# An antibody Fv against a Streptomyces response regulator

The starting design is an antibody Fv whose heavy-chain and light-chain loops lie across a mostly helical surface of a DNA-binding response regulator from Streptomyces.

Target sequence: MTYRTTDNQRTGPQEDFSSIPAAPPTPGDLHAIPSLTPREREVLTLLGYAADNREISRRLGIAERTVKAHLTNLMTKIKVSSRTEAALYAYAHHGSLTDRP

Starting design: VH: EVQLVESGGGLVQPGGSLRLSCATSGYTYSDYMMHWMRQAPGKGLEWVAGIFYDGSYKSYADSVKGRFTISVDKSKNTLYLQMNSLRAEDTAVYYCARMPDDDDDDPVYGLDVWGQGTLVTVSS VL: DIQMTQSPSSLSASVGDRVTITCRASQDLLKFLNWYQQKPGKAPKLLIYYADNLESGVPSRFSGSGSGTDYTLTISSLQPEDFATYYCQQDIDTPFTFGAGTKVEIK

The two are predicted to dock like this:
């Protein structure tokens, strides 16, 4: 990409990943993990592996509709607004989710 | 019309084995779970085991783990419960039932189709 | 395991009475609660699913309500054919669990 030796009066050069800000903070409320039911923790953990609802259903032995209900409820508890945010939360906090039975 | 028919019940001594069958008819596709329930004489209902009809994931009540095995033979449209190391407390009418597992419809149906049951008696 | 406490264990009522049966769960079921009717010598029959949805072919005098841990089956005008035992059952988690049942007797 074009890097200019221009002074500081213009916006930076063409986008590359070195010009992207530091990673955004992980979404959601880390302090909410103790409020999750055991099943909610299991659903959330599997989201961190990018599992879809059918895979979660098969792994946990519960209906897909039940998976969706757990997901909706846990998202309220951890204060995220999308499945993508829940997955990021689960990935970032994997250790905390799997340290408890 | 969907029908479930249990068979294979009978009298068996403690420590014995028995295999229950649940023949399914009236449908060929299998976004559903199958379950075994039992009911001891004069008592309430107890869930025993569950499986997805594609044979994936099996689950069991603690009272039967290690002794009972649930399985499906899709080519015969038949659900099985292999019961080993039988005890007097396993005496019950055994029912098979289905539970839809299709996420495409919002309403989840409970155990919407049941067989008529097959009696298992475990007695000296 | 999710414990299901059903009450009363039995009741007697007259034809035409309003009957209420309750089911309490040890944790939030998120409305994943079903009601079954069982007549002597017969398999259970699904009446209500997902707390408040009437199964096809079930008379409209049956209704369900509730959320969280507390659920109710109501028969608005008891009929002689409603003599049966009624069970609640959760299907949010395995092992699935049933209430102990409520035997309804017609006076």
């Amino acid at each position: 990409m074009t890097y200019r030796t221009t002074d500081n009066q213009r916006t930076g050069p063409q986008e590359d990943f070195s010009s992207i800000p530091a990673a955004p903070p992980t979404p959601g409320d880390l302090h909410a993990i103790p409020s999750l039911t055991p099943r909610e923790r299991e659903v959330l953990t599997l989201l961190g592996y990018a599992a879809d609802n059918r895979e979660i259903s098969r792994r946990l032995g519960i209906a897909e509709r039940t998976v969706k209900a757990h997901l909706t409820n846990l998202m309220t508890k951890i204060k995220v607004s999308s499945r993508t945010e829940a997955a990021l939360y689960a990935y970032a906090h994997h250790g905390s989710l799997t340290d408890r039975p | 019309e969907v029908q479930l028919v249990e068979s294979g019940g009978g009298l068996v001594q403690p420590g014995g084995s028995l295999r229950l069958s649940c023949a399914t008819s009236g449908y060929t596709y299998s976004d559903y779970m199958m379950h075994w329930m039992r009911q001891a004489p004069g008592k309430g209902l107890e869930w025993v085991a569950g499986i997805f009809y594609d044979g994936s994931y099996k689950s069991y009540a603690d009272s039967v783990k290690g002794r009972f095995t649930i399985s499906v033979d899709k080519s015969k449209n038949t659900l099985y419960l292999q019961m080993n190391s039988l005890r007097a407390e396993d005496t019950a009418v055994y029912y098979c039932a289905r539970m839809p597992d299709d996420d495409d419809d919002d309403p989840v149906y409970g155990l919407d189709v049941w067989g008529q049951g097959t009696l298992v008696t475990v007695s000296s | 395991d999710i414990q299901m406490t059903q009450s009363p264990s039995s009741l007697s009522a007259s034809v035409g009475d309003r009957v209420t049966i309750t089911c309490r769960a040890s944790q939030d079921l998120l409305k994943f609660l079903n009601w079954y009717q069982q007549k002597p010598g017969k398999a259970p029959k699904l009446l209500i699913y997902y707390a408040d949805n009437l199964e096809s072919g079930v008379p409209s005098r049956f209704s369900g309500s509730g959320s969280g841990t507390d659920y109710t089956l109501t028969i608005s005008s008891l009929q002689p054919e409603d003599f049966a035992t009624y069970y609640c059952q959760q299907d949010i988690d395995t092992p699935f669990t049933f209430g102990a049942g409520t035997k309804v007797e017609i006076k």

Numbering runs sequentially along each chain, without an antibody numbering scheme. All structures and binding effects described here are computed, and none is measured.

Heavy-chain Phe52 and Tyr57 rest on the target around Arg58 and Gly61. Heavy-chain Asp54 and Asp101 form salt bridges with Arg58, while Asp31 pairs with the target's Arg54 and Asp103 with its Lys68. Light-chain Leu30, Phe32 and Ile92 cover the target helix running from Arg65 to Asn73, and light-chain Asp93 pairs with the target's Arg39.

Each candidate is made from, and compared with, the current lead, which at first is the starting design.

## The loops facing Arg58 and Arg65

Changing heavy-chain tyrosine 57 to serine is predicted to improve binding. The tyrosine in this CDR-H2 position spreads across the target from Arg58 to Gly61. Serine keeps only the packing on Arg58 but adds a hydrogen bond to its backbone, which suggests that a well-placed hydroxyl is worth more here than broad coverage. This candidate becomes the current lead.

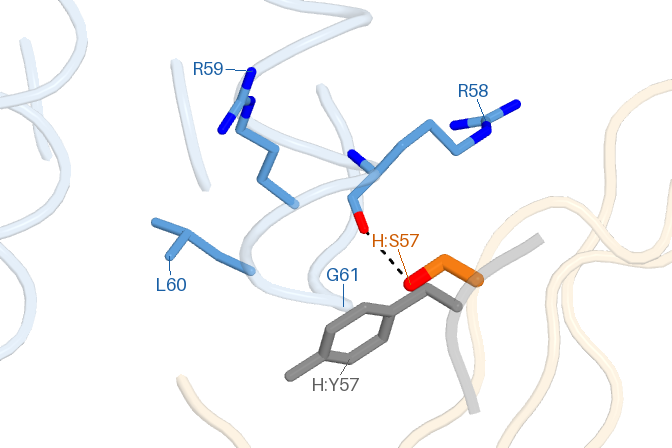
Heavy-chain tyrosine 57 to serine beside target Arg58 to Gly61, with the old side chain gray, the new one orange and target residues blue. Only one of the repeated predictions is pictured each time, with dashes for its possible hydrogen bonds; the text counts only contacts that most of the models share.

With heavy-chain valine 108 to isoleucine, computed binding stays about level. Both side chains only graze the target's Arg65 from CDR-H3, so the extra carbon apparently finds nothing to fill. Valine stays.

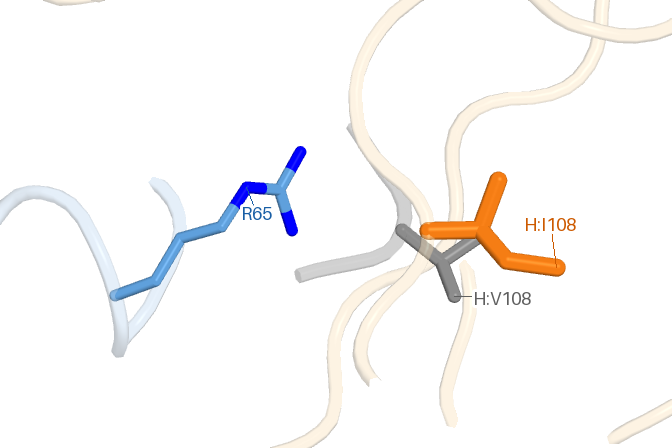
Heavy-chain valine 108 to isoleucine, with target Arg65.

Combining heavy-chain phenylalanine 52 to aspartate with light-chain phenylalanine 32 to serine is predicted to diminish binding sharply. In the current lead, the heavy-chain ring lies against the target's Arg58 and Gly61, and the light-chain ring against Arg65, Thr66 and Ala69. Small polar groups probably cannot replace those flat surfaces. However, the candidate has no reliable pose, and neither substitution is tested alone. Both rings are kept.

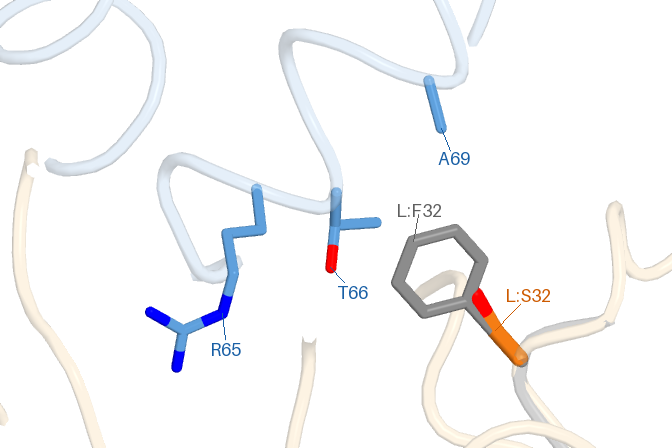
Light-chain phenylalanine 32 to serine, overlaid on the earlier design's pose, with target Arg65, Thr66 and Ala69.

Heavy-chain valine 108 to tyrosine makes little predicted difference and is not adopted. Even this large ring merely brushes the target's Arg65. Since valine, isoleucine and tyrosine behave alike, the position seems to sit at the rim, where size matters little.

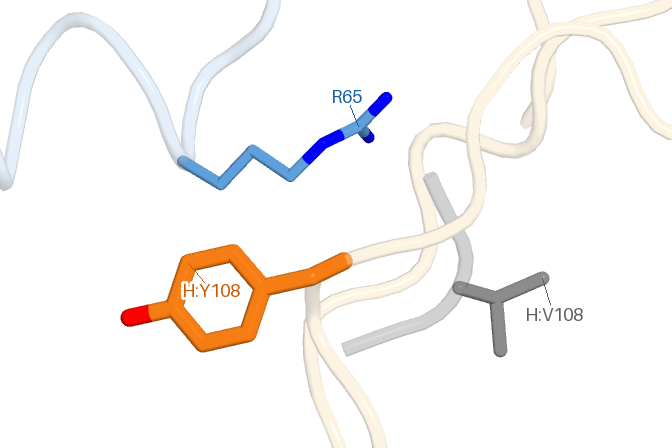
Heavy-chain valine 108 to tyrosine, with target Arg65.

## From Arg39 to the Gly61 loop and the adjoining helix

A candidate carrying heavy-chain serine 59 to arginine and light-chain aspartate 93 to glycine is a much poorer predicted binder. The serine hardly reaches the target's Gly61, whereas the aspartate packs against Arg39 and forms a salt bridge with it. Losing that bridge, or bringing positive charge toward an arginine-rich surface, could each be costly. The modelled pose is too uncertain to show new contacts, and the pair is dropped.

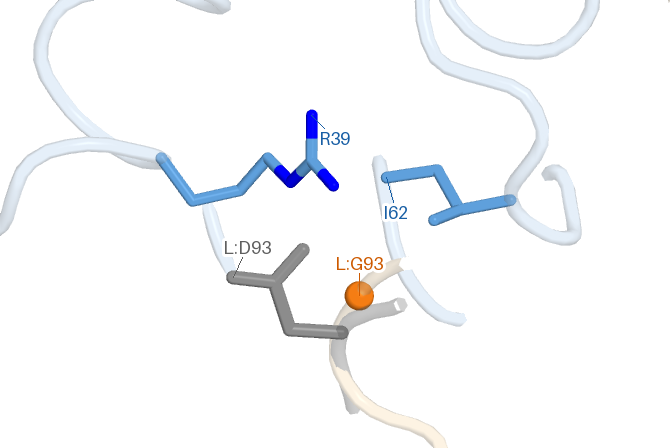
Light-chain aspartate 93 to glycine, with target Arg39 and Ile62.

Heavy-chain methionine 33 to isoleucine, together with heavy-chain proline 107 to glutamate, is predicted to boost binding. Isoleucine rests on the target's Ala63 as methionine does, and glutamate, like proline, scarcely meets Arg65. The new packing appears elsewhere, between heavy-chain Ser56 and target Arg58 and between heavy-chain Met99 and target Arg65. The loops may settle more closely, or the added negative charge may suit this basic surface, but neither substitution can be credited alone. Both enter the current lead.

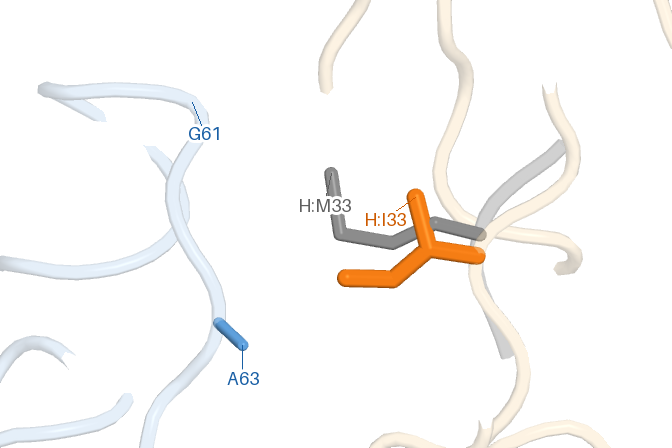
Heavy-chain methionine 33 to isoleucine, with target Gly61 and Ala63.

Computed binding goes down steeply with heavy-chain serine 56 to aspartate plus light-chain leucine 30 to glycine. The serine's hydrogen bond and packing with the target's Arg58 disappear, and aspartate makes no lasting contact despite its complementary charge. Glycine gives up the leucine's hold on target Ala69 and Asn73. Light-chain Thr94 gains a hydrogen bond to Arg39, which apparently cannot offset these losses, and the candidate is set aside.

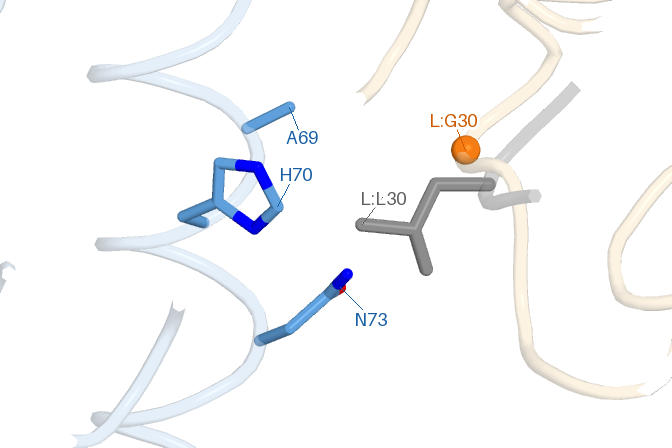
Light-chain leucine 30 to glycine, with target Ala69, His70 and Asn73.

Light-chain threonine 94 to leucine is expected to help binding. From CDR-L3, threonine only skims the target's Arg39 and the stretch from Leu60 to Ile62. The longer leucine packs against Gly61 and Ile62. Glycine leaves its backbone exposed and isoleucine is nonpolar, so a hydrocarbon side chain plausibly fits both. Leucine is carried forward in the current lead.

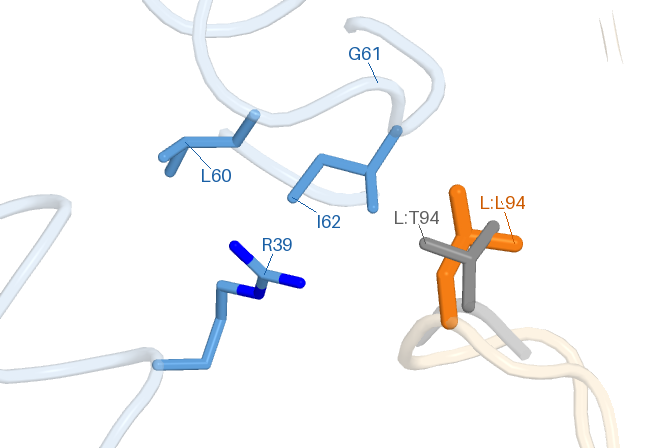
Light-chain threonine 94 to leucine, with target Arg39, Leu60, Gly61 and Ile62.

## The heavy-chain loops and neighboring CDR-L3

Reversing a charge with heavy-chain aspartate 102 to arginine leaves predicted binding essentially unchanged. Aspartate just brushes the target's Arg65, and arginine makes no consistent contact. Charge probably counts for little this far from the surface, and the current lead stands.

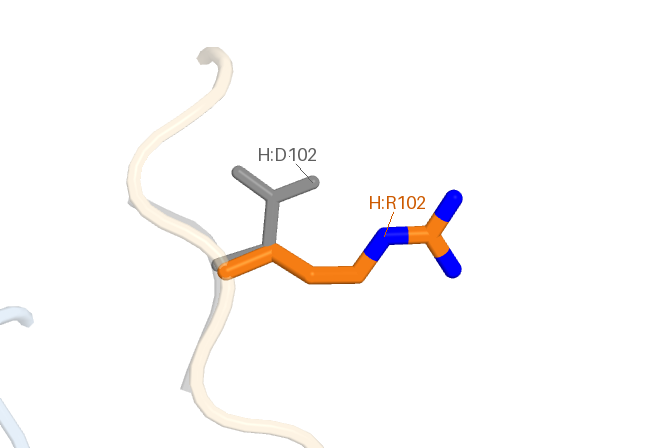
Heavy-chain aspartate 102 to arginine, with no target residue near enough to draw.

Heavy-chain aspartate 31 to glutamate, paired with heavy-chain phenylalanine 52 to leucine, is expected to hurt binding. Glutamate loses the aspartate's already faint contact with the target's Arg54. Leucine still packs on target Arg58 and Gly61, but heavy-chain Asp101 switches its salt bridge from Arg58 to Arg54. The smaller side chain may support the arrangement around Arg58 less well, although the two substitutions cannot be separated. Neither is kept.

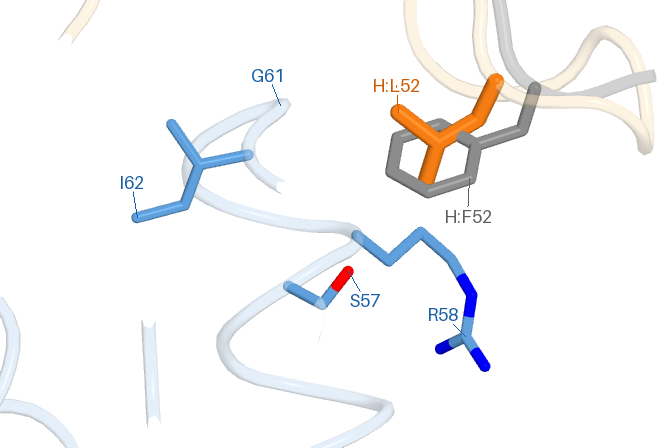
Heavy-chain phenylalanine 52 to leucine, with target Ser57, Arg58, Gly61 and Ile62.

Making heavy-chain isoleucine 33 to valine along with light-chain isoleucine 92 to threonine is predicted to impair binding severely. Valine no longer reaches the target's Ala63. Threonine retains the backbone hydrogen bond to target His70 but loses the packing on Thr66 and His70. Light-chain Leu94 also slips off Ile62, and heavy-chain Met99 and Pro100 off Arg65, although light-chain Leu30 gains contact with His70. Shortening both side chains seems to loosen the wider interface, so both isoleucines remain.

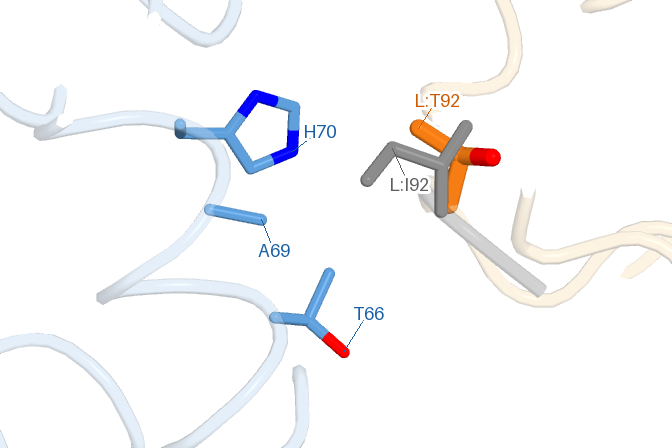
Light-chain isoleucine 92 to threonine, with target Thr66, Ala69 and His70.

Heavy-chain lysine 58 to serine is expected neither to help nor to hurt, and is not retained. Neither residue holds a contact with the target. Heavy-chain Met99 loses its packing on target Arg65 here too, so that loss alone is a weak explanation for a drop in other candidates.

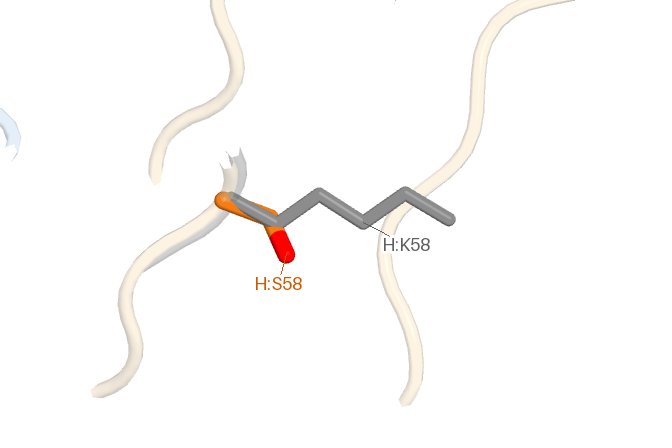
Heavy-chain lysine 58 to serine, with no target residue within drawing range.

## The light-chain face

Light-chain leucine 94 to glutamine gives a far poorer predicted binder. Glutamine still touches the target's Gly61 and forms a hydrogen bond to the Leu60 backbone, but it leaves Ile62, which light-chain Phe96 now contacts. Burying an amide costs it its interactions with water, and the new bond probably does not repay that cost and the lost packing. Leucine stays.

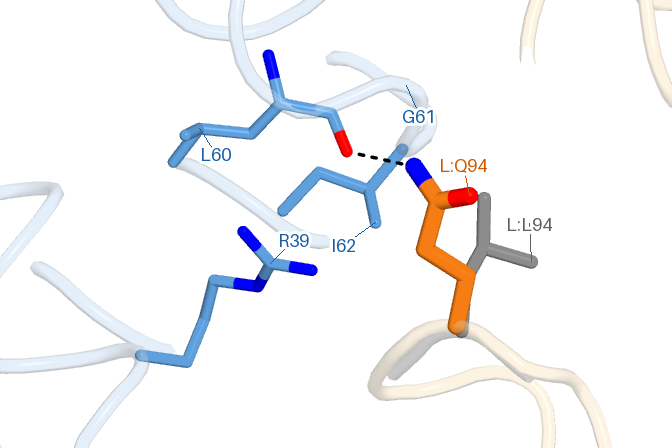
Light-chain leucine 94 to glutamine, with target Arg39, Leu60, Gly61 and Ile62.

With light-chain leucine 30 to phenylalanine, computed binding goes down dramatically. Leucine in this CDR-L1 position fits against the target's Ala69 and Asn73, and a rigid ring may be too bulky there. That is only a guess, because the candidate settles into no dependable pose. It is discarded.

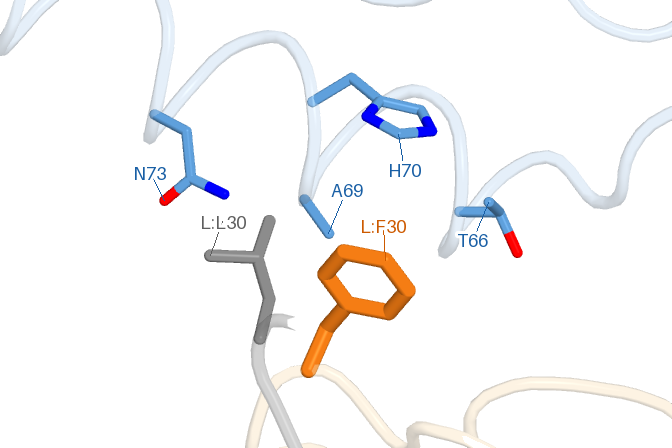
Light-chain leucine 30 to phenylalanine, with target Thr66, Ala69, His70 and Asn73.

Light-chain leucine 94 to lysine is predicted to diminish binding greatly, and is also dropped. Lysine forms a hydrogen bond to the backbone of the target's Gly61 but gives up the packing on Gly61 and Ile62. Threonine, glutamine and lysine all fall short of leucine, suggesting that this spot rewards nonpolar contact over hydrogen bonding.

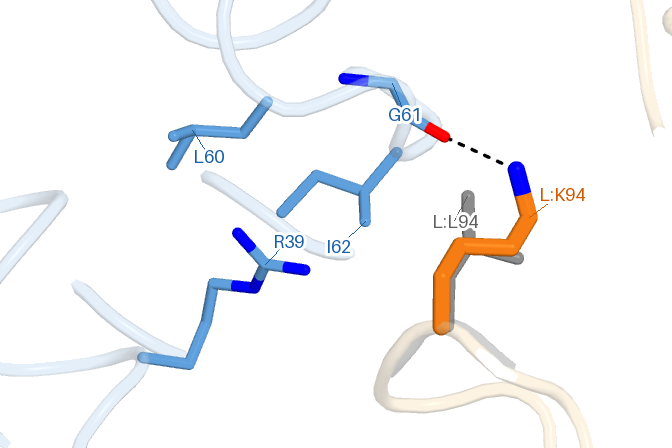
Light-chain leucine 94 to lysine, with target Arg39, Leu60, Gly61 and Ile62.

Light-chain isoleucine 92 to glutamine is expected to hurt binding badly. Glutamine preserves both the packing and the backbone hydrogen bond with the target's His70, but contact with Thr66 is lost, and light-chain Leu94 again comes away from Ile62. The threonine candidate shows these same losses, so isoleucine may both cover Thr66 and hold CDR-L3 in place. The current lead is unchanged.

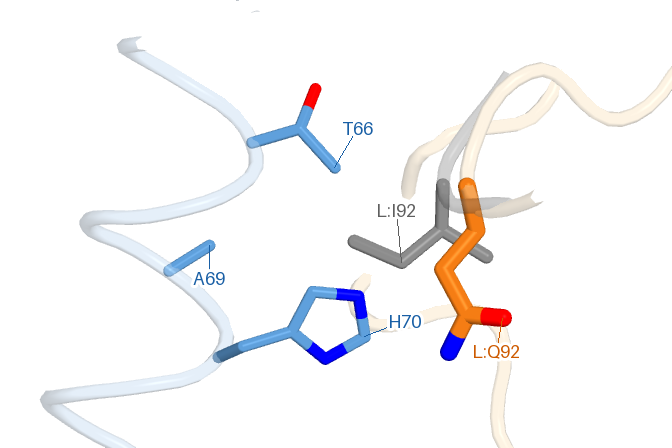
Light-chain isoleucine 92 to glutamine, with target Thr66, Ala69 and His70.

## The heavy chain around Ala63

For heavy-chain aspartate 101 to leucine, computed binding holds roughly steady. Aspartate forms a salt bridge with the target's Arg58 but also lies near the like-charged Glu64. Leucine removes both the attraction and the repulsion and packs on target Ala63 instead. These effects plausibly cancel, and aspartate is kept.

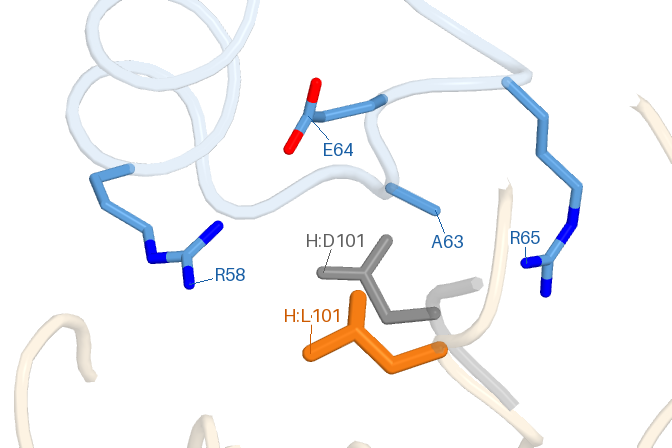
Heavy-chain aspartate 101 to leucine, with target Arg58, Ala63, Glu64 and Arg65.

Heavy-chain isoleucine 33 to tryptophan yields a comparable predicted binder and is not adopted. The ring contacts the target's Gly61 and Ile62 in place of Ala63, which heavy-chain Asp101 now touches. Meanwhile heavy-chain Phe52 leaves Gly61, and heavy-chain Asp54 loses its salt bridges to Arg54 and Arg58. The added bulk appears to gain contacts only at its neighbors' expense.

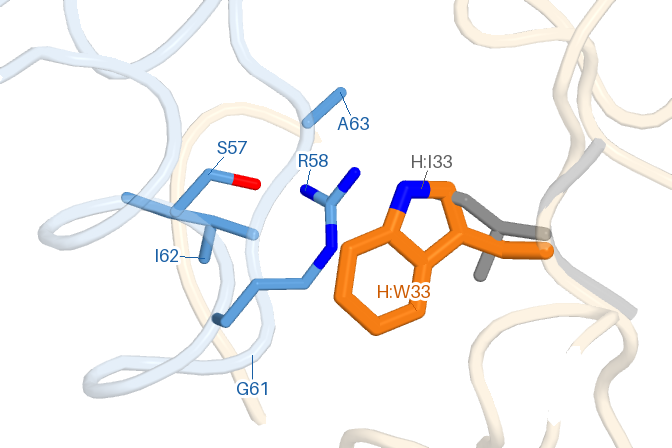
Heavy-chain isoleucine 33 to tryptophan, with target Ser57, Arg58, Gly61, Ile62 and Ala63.

## The interface as a whole

The best design overall carries heavy-chain tyrosine 57 to serine, methionine 33 to isoleucine and proline 107 to glutamate, plus light-chain threonine 94 to leucine. It is a far better predicted binder than the starting design, although confidence in its modelled interface is only moderate.

Final design: VH: EVQLVESGGGLVQPGGSLRLSCATSGYTYSDYIMHWMRQAPGKGLEWVAGIFYDGSSKSYADSVKGRFTISVDKSKNTLYLQMNSLRAEDTAVYYCARMPDDDDDDEVYGLDVWGQGTLVTVSS VL: DIQMTQSPSSLSASVGDRVTITCRASQDLLKFLNWYQQKPGKAPKLLIYYADNLESGVPSRFSGSGSGTDYTLTISSLQPEDFATYYCQQDIDLPFTFGAGTKVEIK

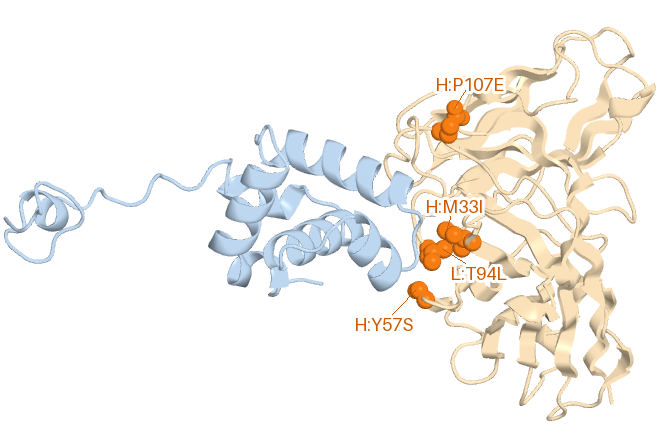
The whole final complex, with the target pale blue, the binder pale orange and side chains that differ from the start as orange spheres.

The predictions favor a nonpolar light-chain face: Leu94 on the target's Gly61 and Ile62, Ile92 on Thr66 and His70, and Leu30 on Ala69 and Asn73. These are the positions best supported by single substitutions. Evidence for light-chain Phe32 against the same helix, and for light-chain Asp93 opposite Arg39, comes only from paired substitutions.

Around the target's Arg58, the predictions favor a small hydroxyl side chain at heavy-chain position 57. Less directly, they support keeping heavy-chain Phe52, Ser56 and Asp54 there, and Ile33 on the target's Ala63. Heavy-chain positions 58, 101, 102 and 108 tolerate the substitutions tried without a predicted gain. The changes to avoid are polar side chains at light-chain positions 92 and 94, even when they offer a hydrogen bond, and a bulky ring at light-chain position 30.